The binder covers a largely nonpolar surface of a MoaD/ThiS family protein from Actinomycetota: a proline-rich turn leading into a helix, the adjacent strands, and the start of the C-terminal tail. Everything said here about structure and binding comes from computed predictions, not measurements.

Target sequence: MATVRIPPPLRSETAGEPEIAASGETVRGVLGDVAARFPALGRQVMSEGEVARFVNVYVGGEDIRTLSGLDTPVEEGTTIILLPAVAGGLD

Starting nanobody: EVQLAESGGGLVEPGGSLRLSCAASGRILMIFESGWGRQAPGKQRELVATINYKGIIKYVDSVKGRFTISRDNAKNTVYLQMNSLKPEDTAVYYCNADGVDISLNFYKSWGQGTQVTVSS

Here is the predicted structure of the unmutated complex.
């Protein structure tokens, strides 16, 4: 099981839940599990099979773009953090 | 740790204007929402204006049309332009922000406050 931490601006999409327990072997799998339970959040986080441009995803304190992206492995006890995209996200 | 520093308060005559500034500093990764609250003597603190990361702005009804919130993201600074000031606007004005620091901890902070006095 992984923990997906939901930032305050997105919590309306999870009925106010600050954290979601989810399963999956990769970030893609974990986010798919979350999206199945919270479709509105899923639509904000995923676009056309990729992470939406309005969201950044962190695993173990690292942006997944510096790792293997959605194929980044997720182990038991892993924390995934969702953040709205920051200014300058084109870097 | 994220610190907020207000400036721009002072004494002004009714009908006058002041511009408050609030600079955020420290280990900031992102600010989700920032704004201004105020507390008059003997009263509870009330939110006055907010602006979020999408640019959505909200005001309390008593200041609509008179106060304008804005921000400079490059400086992590939010402003409150206060026009047509009234004696009932007299209060300590506090800046606030919520966000995430570079250690990925969510935070909510308030500044120390700046006094605004509207009197003849």
């Amino acid at each position: 099981m992984a923990t997906v931490r939901i930032p305050p601006p997105l919590r309306s999409e999870t009925a106010g839940e600050p954290e979601i327990a989810a399963s999956g072997e990769t970030v893609r799998g974990v986010l798919g599990d979350v999206a199945a339970r919270f479709p509105a959040l899923g639509r904000q986080v995923m676009s056309e099979g990729e992470v939406a441009r309005f969201v950044n995803v962190y695993v173990g304190g690292e942006d997944i773009r510096t790792l293997s992206g959605l194929d980044t492995p997720v182990e038991e006890g892993t924390t995934i953090i969702l953040l709205p995209a920051v200014a300058g996200g084109l870097d | 740790e994220v610190q907020l520093a207000e400036s721009g308060g002072g004494l002004v005559e009714p009908g006058g204007s002041l511009r408050l500034s609030c600079a955020a500093s420290g280990r900031i990764l992102m600010i989700f929402e920032s704004g201004w609250g105020r507390q008059a003597p003997g009263k509870q603190r009330e939110l006055v204006a907010t602006i979020n990361y999408k640019g959505i702005i909200k005001y309390v009804d008593s200041v609509k049309g008179r106060f304008t919130i804005s921000r400079d993201n490059a400086k992590n600074t939010v402003y409150l332009q206060m026009n047509s000031l009234k004696p009932e606007d007299t209060a300590v004005y506090y800046c606030n922000a919520d966000g995430v620091d570079i250690s990925l901890n969510f935070y909510k902070s308030w500044g120390q406050g700046t006094q605004v006095t509207v009197s003849s």

Residues are numbered sequentially along each chain, not by an antibody scheme. Initially, binder M30 in CDR1 rests on target P84 and V86, and binder F32 on target P7, P8, P9 and P84. Y53 in CDR2 meets target P9 and P84, while V100, L104 and F106 in CDR3 cover the strands and the turn. Each variant is made from, and compared with, the best design so far, called the template.

## Variant 1

Binding after swapping N to D at position 105 is predicted to be about the same. N105 has no stable partner, and D105 only grazes target R5, apparently too lightly for the opposite charges to matter. Binder F32 also gains contact with target L83. The template stays.

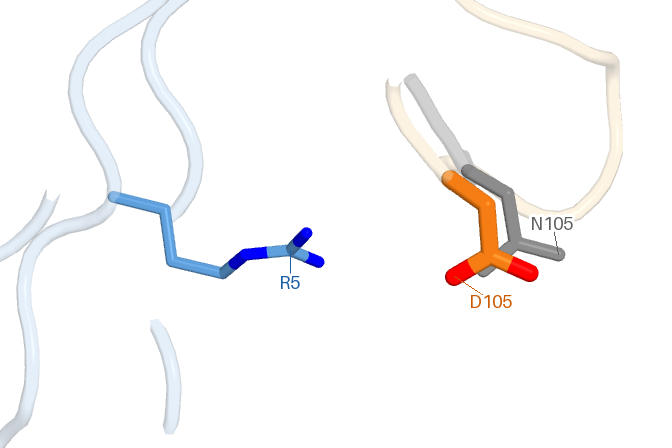
N to D at position 105, with the old side chain in gray, the new in orange and target R5 in blue. Dashes in these pictures mark polar contacts in a single prediction; the text counts only contacts that most of the models share.

## Variant 2

Given F to L at position 106, the variant is expected to bind less well than the template. F106 lies against target I6, P7, P8 and L83, whereas the variant cannot be placed reliably. Leucine probably lacks the broad, flat face that suits proline rings. The swap is dropped.

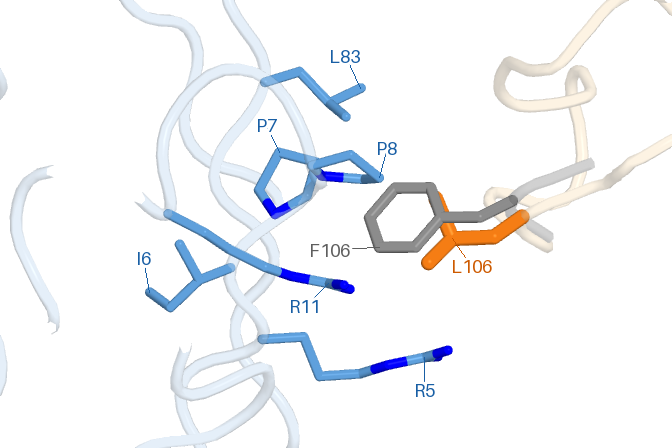
F to L at position 106, with target I6, P7, P8 and L83.

## Variant 3

This variant carries Y to K at position 53, L to I at 104 and F to L at 106. The predicted verdict is impaired binding, and the template stays. In the template, Y53 covers target P9 and P84, and L104 contacts target Y58, G61 and I81 while its backbone hydrogen-bonds to target R5. No dependable complex emerges, and the swap at 106 could alone account for that.

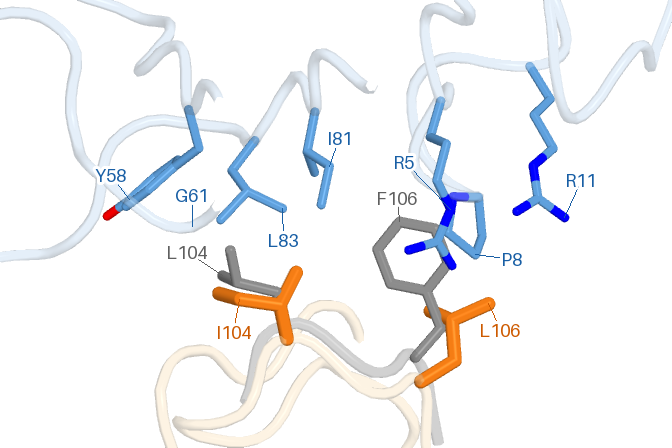
F to L at 106 and L to I at 104, overlaid on the earlier design's pose, with target P8, Y58, I81 and L83.

## Variant 4

With F to D at position 32, L to I at 104 and F to V at 106, the variant is modelled as a weaker binder than the template. Its placement is uncertain. Losing both rings that cover the target's prolines is a plausible cause, though no swap is isolated. None is kept.

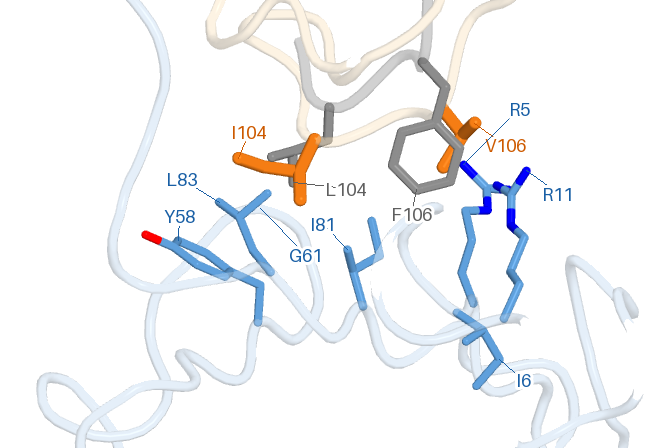
L to I at 104 and F to V at 106, with target I6, Y58, I81 and L83.

## Variant 5

Binding after M to F at position 30, F to K at 32 and L to M at 104 is predicted to be weaker. The original residues all make nonpolar contacts, and their replacements cannot be located with confidence. Charged lysine may suit the target's prolines poorly, but the other swaps could contribute. The template stays.

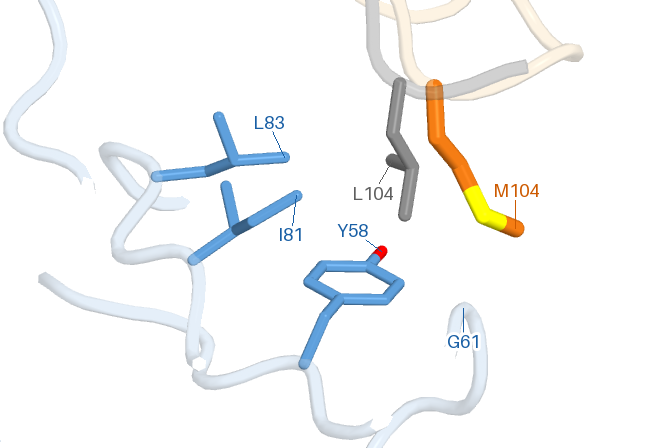
L to M at 104, overlaid on the earlier design's pose, with target Y58, G61, I81 and L83.

## Variant 6

Given K to L at position 54 and N to D at 105, the variant is expected to roughly equal the template in binding. Neither residue at binder position 54 engages the target steadily, and D105 again only brushes target R5. Neither swap is retained.

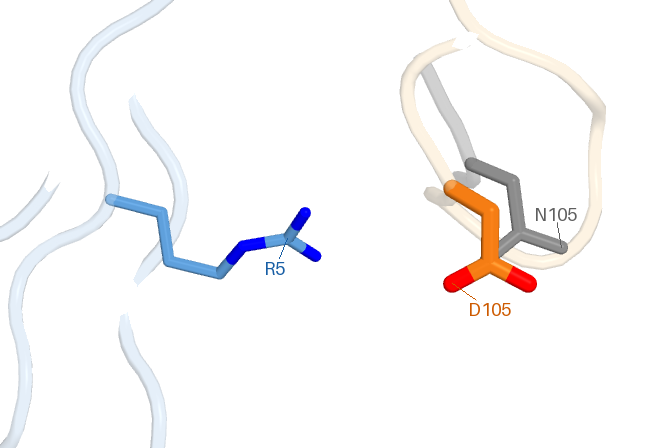
N to D at 105, beside target R5.

## Variant 7

Here the swaps are F to N at position 32 and Y to F at 53. The computed verdict is poorer binding, so both are dropped. The original rings share target P9 and P84, and the variant has no trustworthy pose. Replacing a ring with a small amide seems more disruptive than removing a hydroxyl, but the effects are not separated.

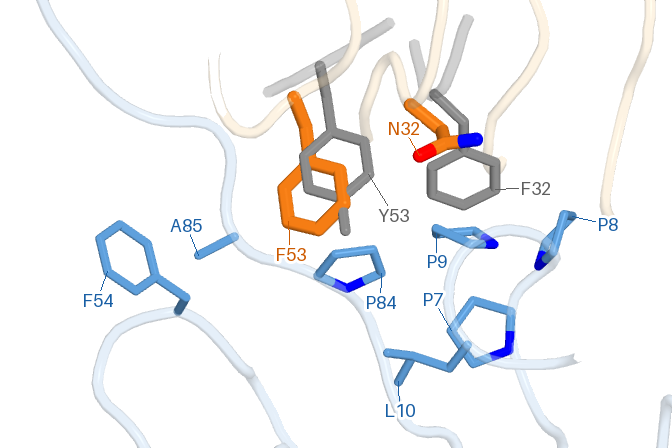
F to N at 32 and Y to F at 53, with target P7, P8, P9, F54 and P84.

## Variant 8

The variant with M to D at position 30, G to A at 55 and N to D at 105, set against the template, is a stronger predicted binder. D30 touches target P84 and V86 more lightly than methionine, A55 newly grazes target D91, and D105 brushes target R5. Binder Y53 and K54 gain packing against target F54, while binder F32 loses target P7.

Because D105 alone changes little, the gain may come from position 30 or 55, perhaps through a shift of CDR2. This variant becomes the template.

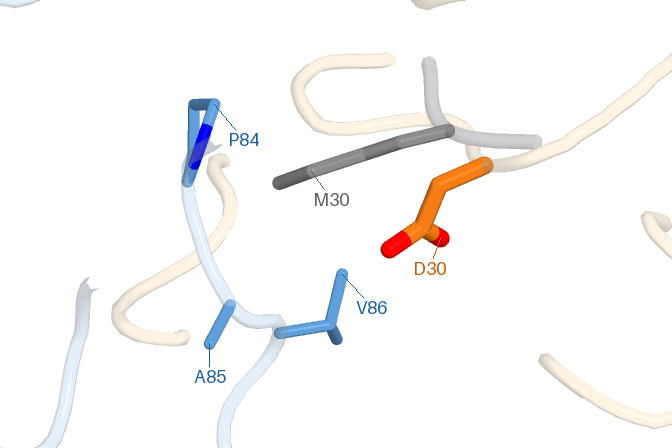
M to D at 30, with target P84, A85 and V86.

## Variant 9

Binding after L to F at position 29 is predicted to be much stronger. Leucine scarcely reaches target Y58 and L83, whereas phenylalanine sits against both, suggesting that the larger ring fills a gap over the strands. Binder D105 also forms a salt bridge with target R5. The swap is carried forward.

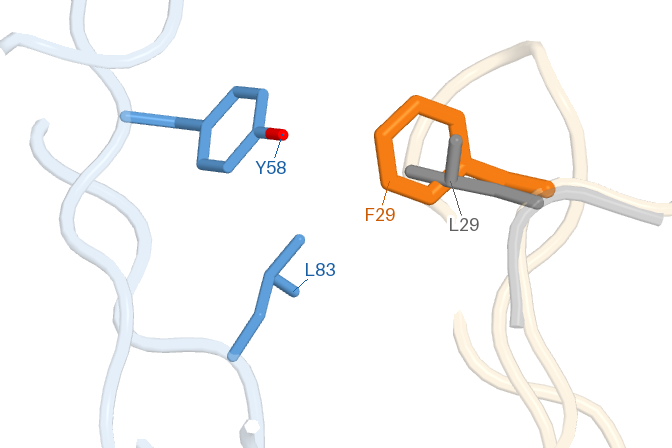
L to F at 29, with target Y58 and L83.

## Variant 10

Given I to V at position 31 and F to L at 106, the variant is expected to fall far short of the template in binding. I31 only skims target V86, so the lost ring at 106 is the likelier cause, as in variant 2. The new contacts cannot be assigned reliably, and the template stays.

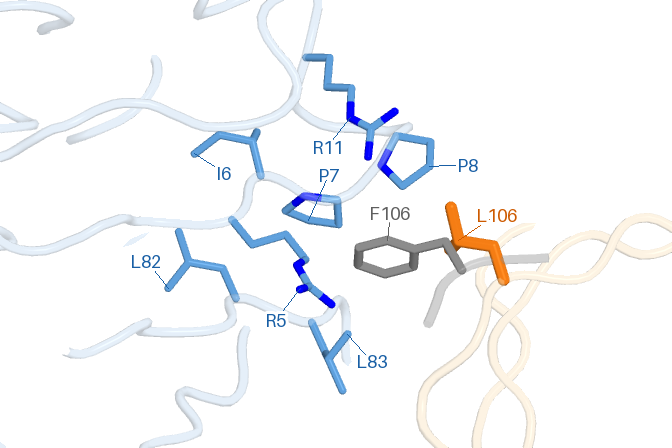
F to L at 106, with target P7, P8, L82 and L83.

## Variant 11

The sole swap is F to L at position 32. The predicted verdict is severely impaired binding, and F32 is retained. Its ring covers target P8, P9 and P84, while the leucine variant finds no convincing pose. Nonpolar character alone appears insufficient against these prolines.

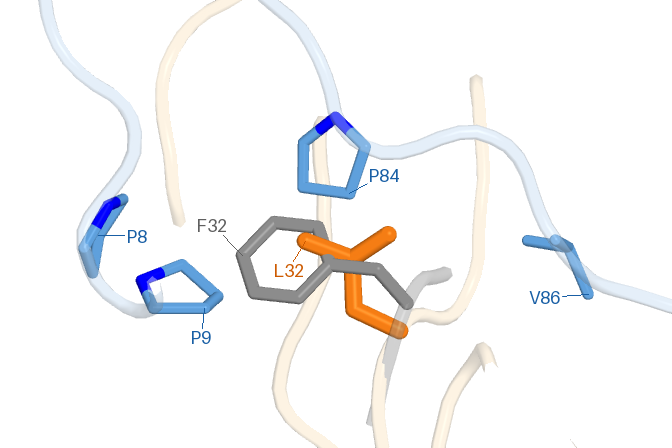
F to L at 32, with target P8, P9, P84 and V86.

## Variant 12

With G to Y at position 99 and D to E at 105, the variant is modelled as a stronger binder than the template. Position 99 has no steady target contact before or after, and E105 preserves the salt bridge to target R5. Binder N73 gains a hydrogen bond to the backbone of target A87, and binder L104 loses target G61. These contacts do not reveal which swap helps. Both enter the template.

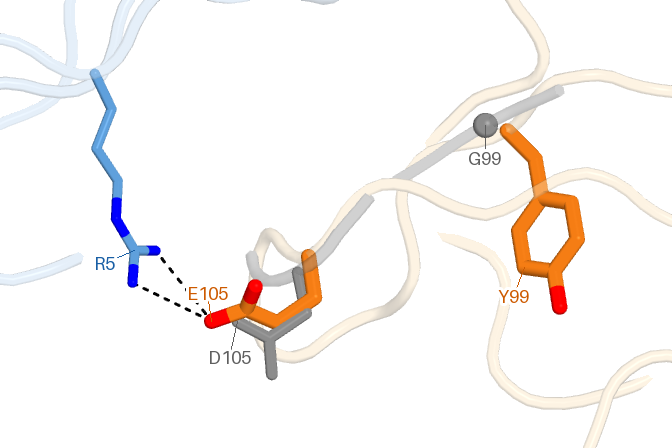
D to E at 105 and G to Y at 99, with target R5.

## Variant 13

Binding after F to A at position 29, A to G at 55 and D to E at 98 is predicted to be far weaker. In the template, F29 covers target Y58 and L83, A55 grazes target A87, and D98 has no regular target partner. The variant's pose is unresolved. Removing the ring probably costs most, though this is not isolated, and the template stays.

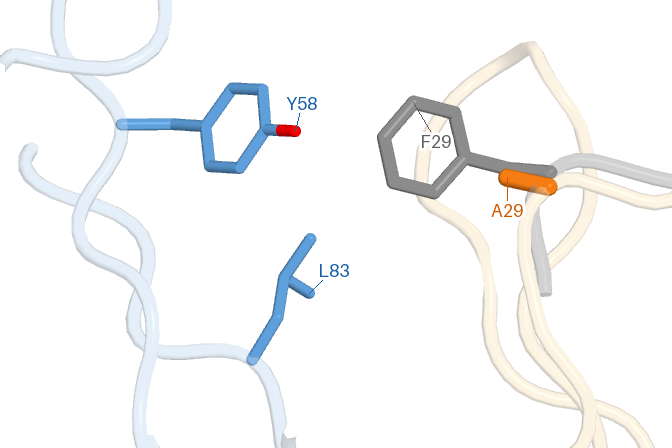
F to A at 29, with target Y58 and L83.

## Variant 14

Given F to W at position 29 and F to I at 32, the variant is expected to bind far less well than the template. No reliable pose remains. Isoleucine may cover the target's prolines poorly, as leucine seems to, which leaves the fit of tryptophan over target Y58 and L83 unknown. Both swaps are dropped.

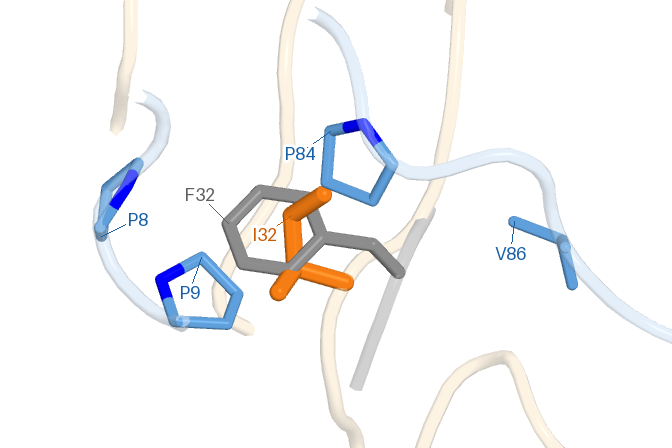
F to I at 32, overlaid on the earlier design's pose, with target P8, P9, P84 and V86.

## Variant 15

This variant combines K to R at position 54, V to I at 100 and F to P at 106. The computed verdict is greatly impaired binding, and the template stays. R54 still meets target F54, and I100 adds target P84 to L83. P106, however, keeps target P8 but loses P7 and L83, and binder R71 loses its hydrogen bond to the backbone of target A87. Proline's smaller surface and constrained backbone are plausible causes.

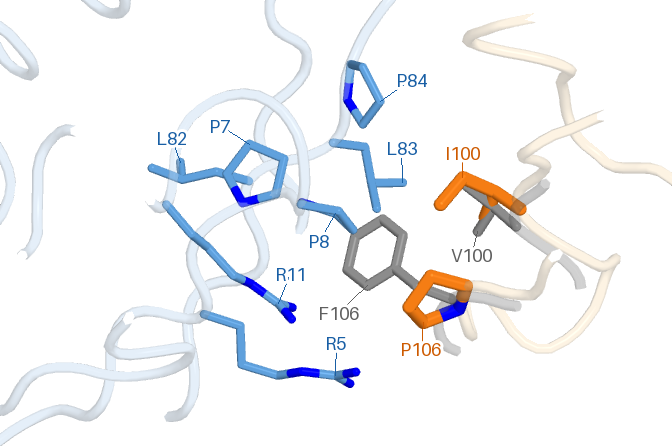
F to P at 106 and V to I at 100, with target P7, P8, L83 and P84.

## Variant 16

The variant with I to L at position 31 and F to Y at 106, set against the template, is a much weaker predicted binder. Position 31 still skims target V86. Y106 keeps target P7, P8 and L83 and adds a hydrogen bond to the backbone of target L82, so the contacts do not explain the loss. Burying a hydroxyl or reshaping CDR1 might be costly. Neither swap is kept.

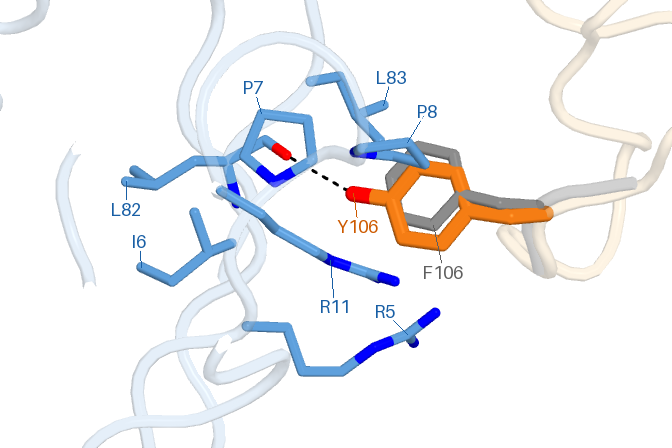
F to Y at 106, with target P7, P8, L82 and L83.

## Variant 17

Binding after A to G at position 55 is predicted to be weaker. The light touch on target A87 disappears, and binder R71 trades its hydrogen bond to that residue's backbone for packing against target D91. The alanine methyl may steady CDR2 beside the tail, which would also fit variant 8. A55 is retained.

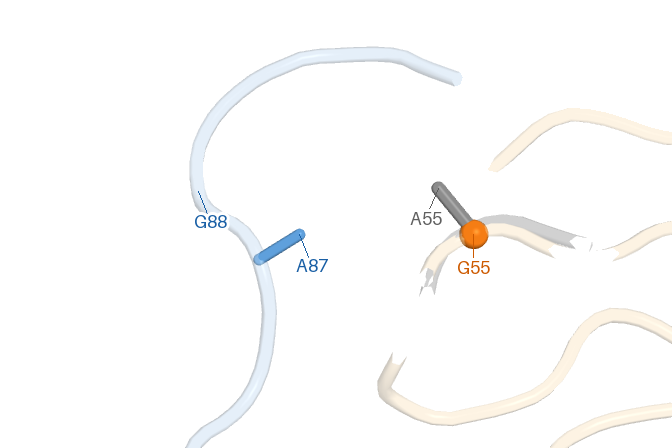
A to G at 55, with target A87 and G88.

## The final design and what the target favors

The best design is variant 12, predicted to bind far more strongly than the starting nanobody and modelled with a confident interface. It carries L to F at position 29, M to D at 30, G to A at 55, G to Y at 99 and N to E at 105.

Final sequence: EVQLAESGGGLVEPGGSLRLSCAASGRIFDIFESGWGRQAPGKQRELVATINYKAIIKYVDSVKGRFTISRDNAKNTVYLQMNSLKPEDTAVYYCNADYVDISLEFYKSWGQGTQVTVSS

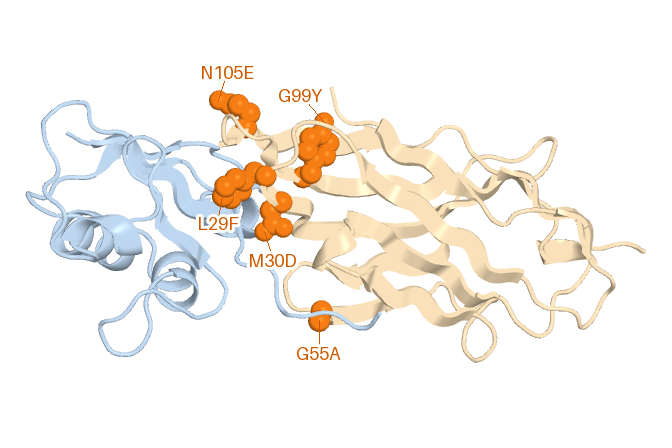
The final complex, with the target in pale blue, the binder in pale orange and side chains that differ from the start as orange spheres.

The predictions favor phenylalanine at binder position 29 over target Y58 and L83, at 32 over target P8, P9 and P84, and at 106 over target P7, P8 and L83. Binder Y53, V100 and L104 extend this nonpolar cover, although none is varied alone.

At the rim, they favor an acidic residue at binder position 105 facing target R5, though acidity there brings no gain on the starting design, and alanine over glycine at 55. The target's tail lies along the binder's framework, with binder R71 and N73 hydrogen-bonding to the backbone of target A87, and binder S70, R71 and Y79 meeting target D91. The separate contributions of binder D30, Y99 and E105 remain unknown.

The predictions argue most directly against leucine at binder positions 32 and 106 and glycine at 55. Every variant that replaces F32 or F106 fares worse, even one that adds a hydrogen bond, so the modelled preference is to keep both rings on the target's prolines and seek gains around them.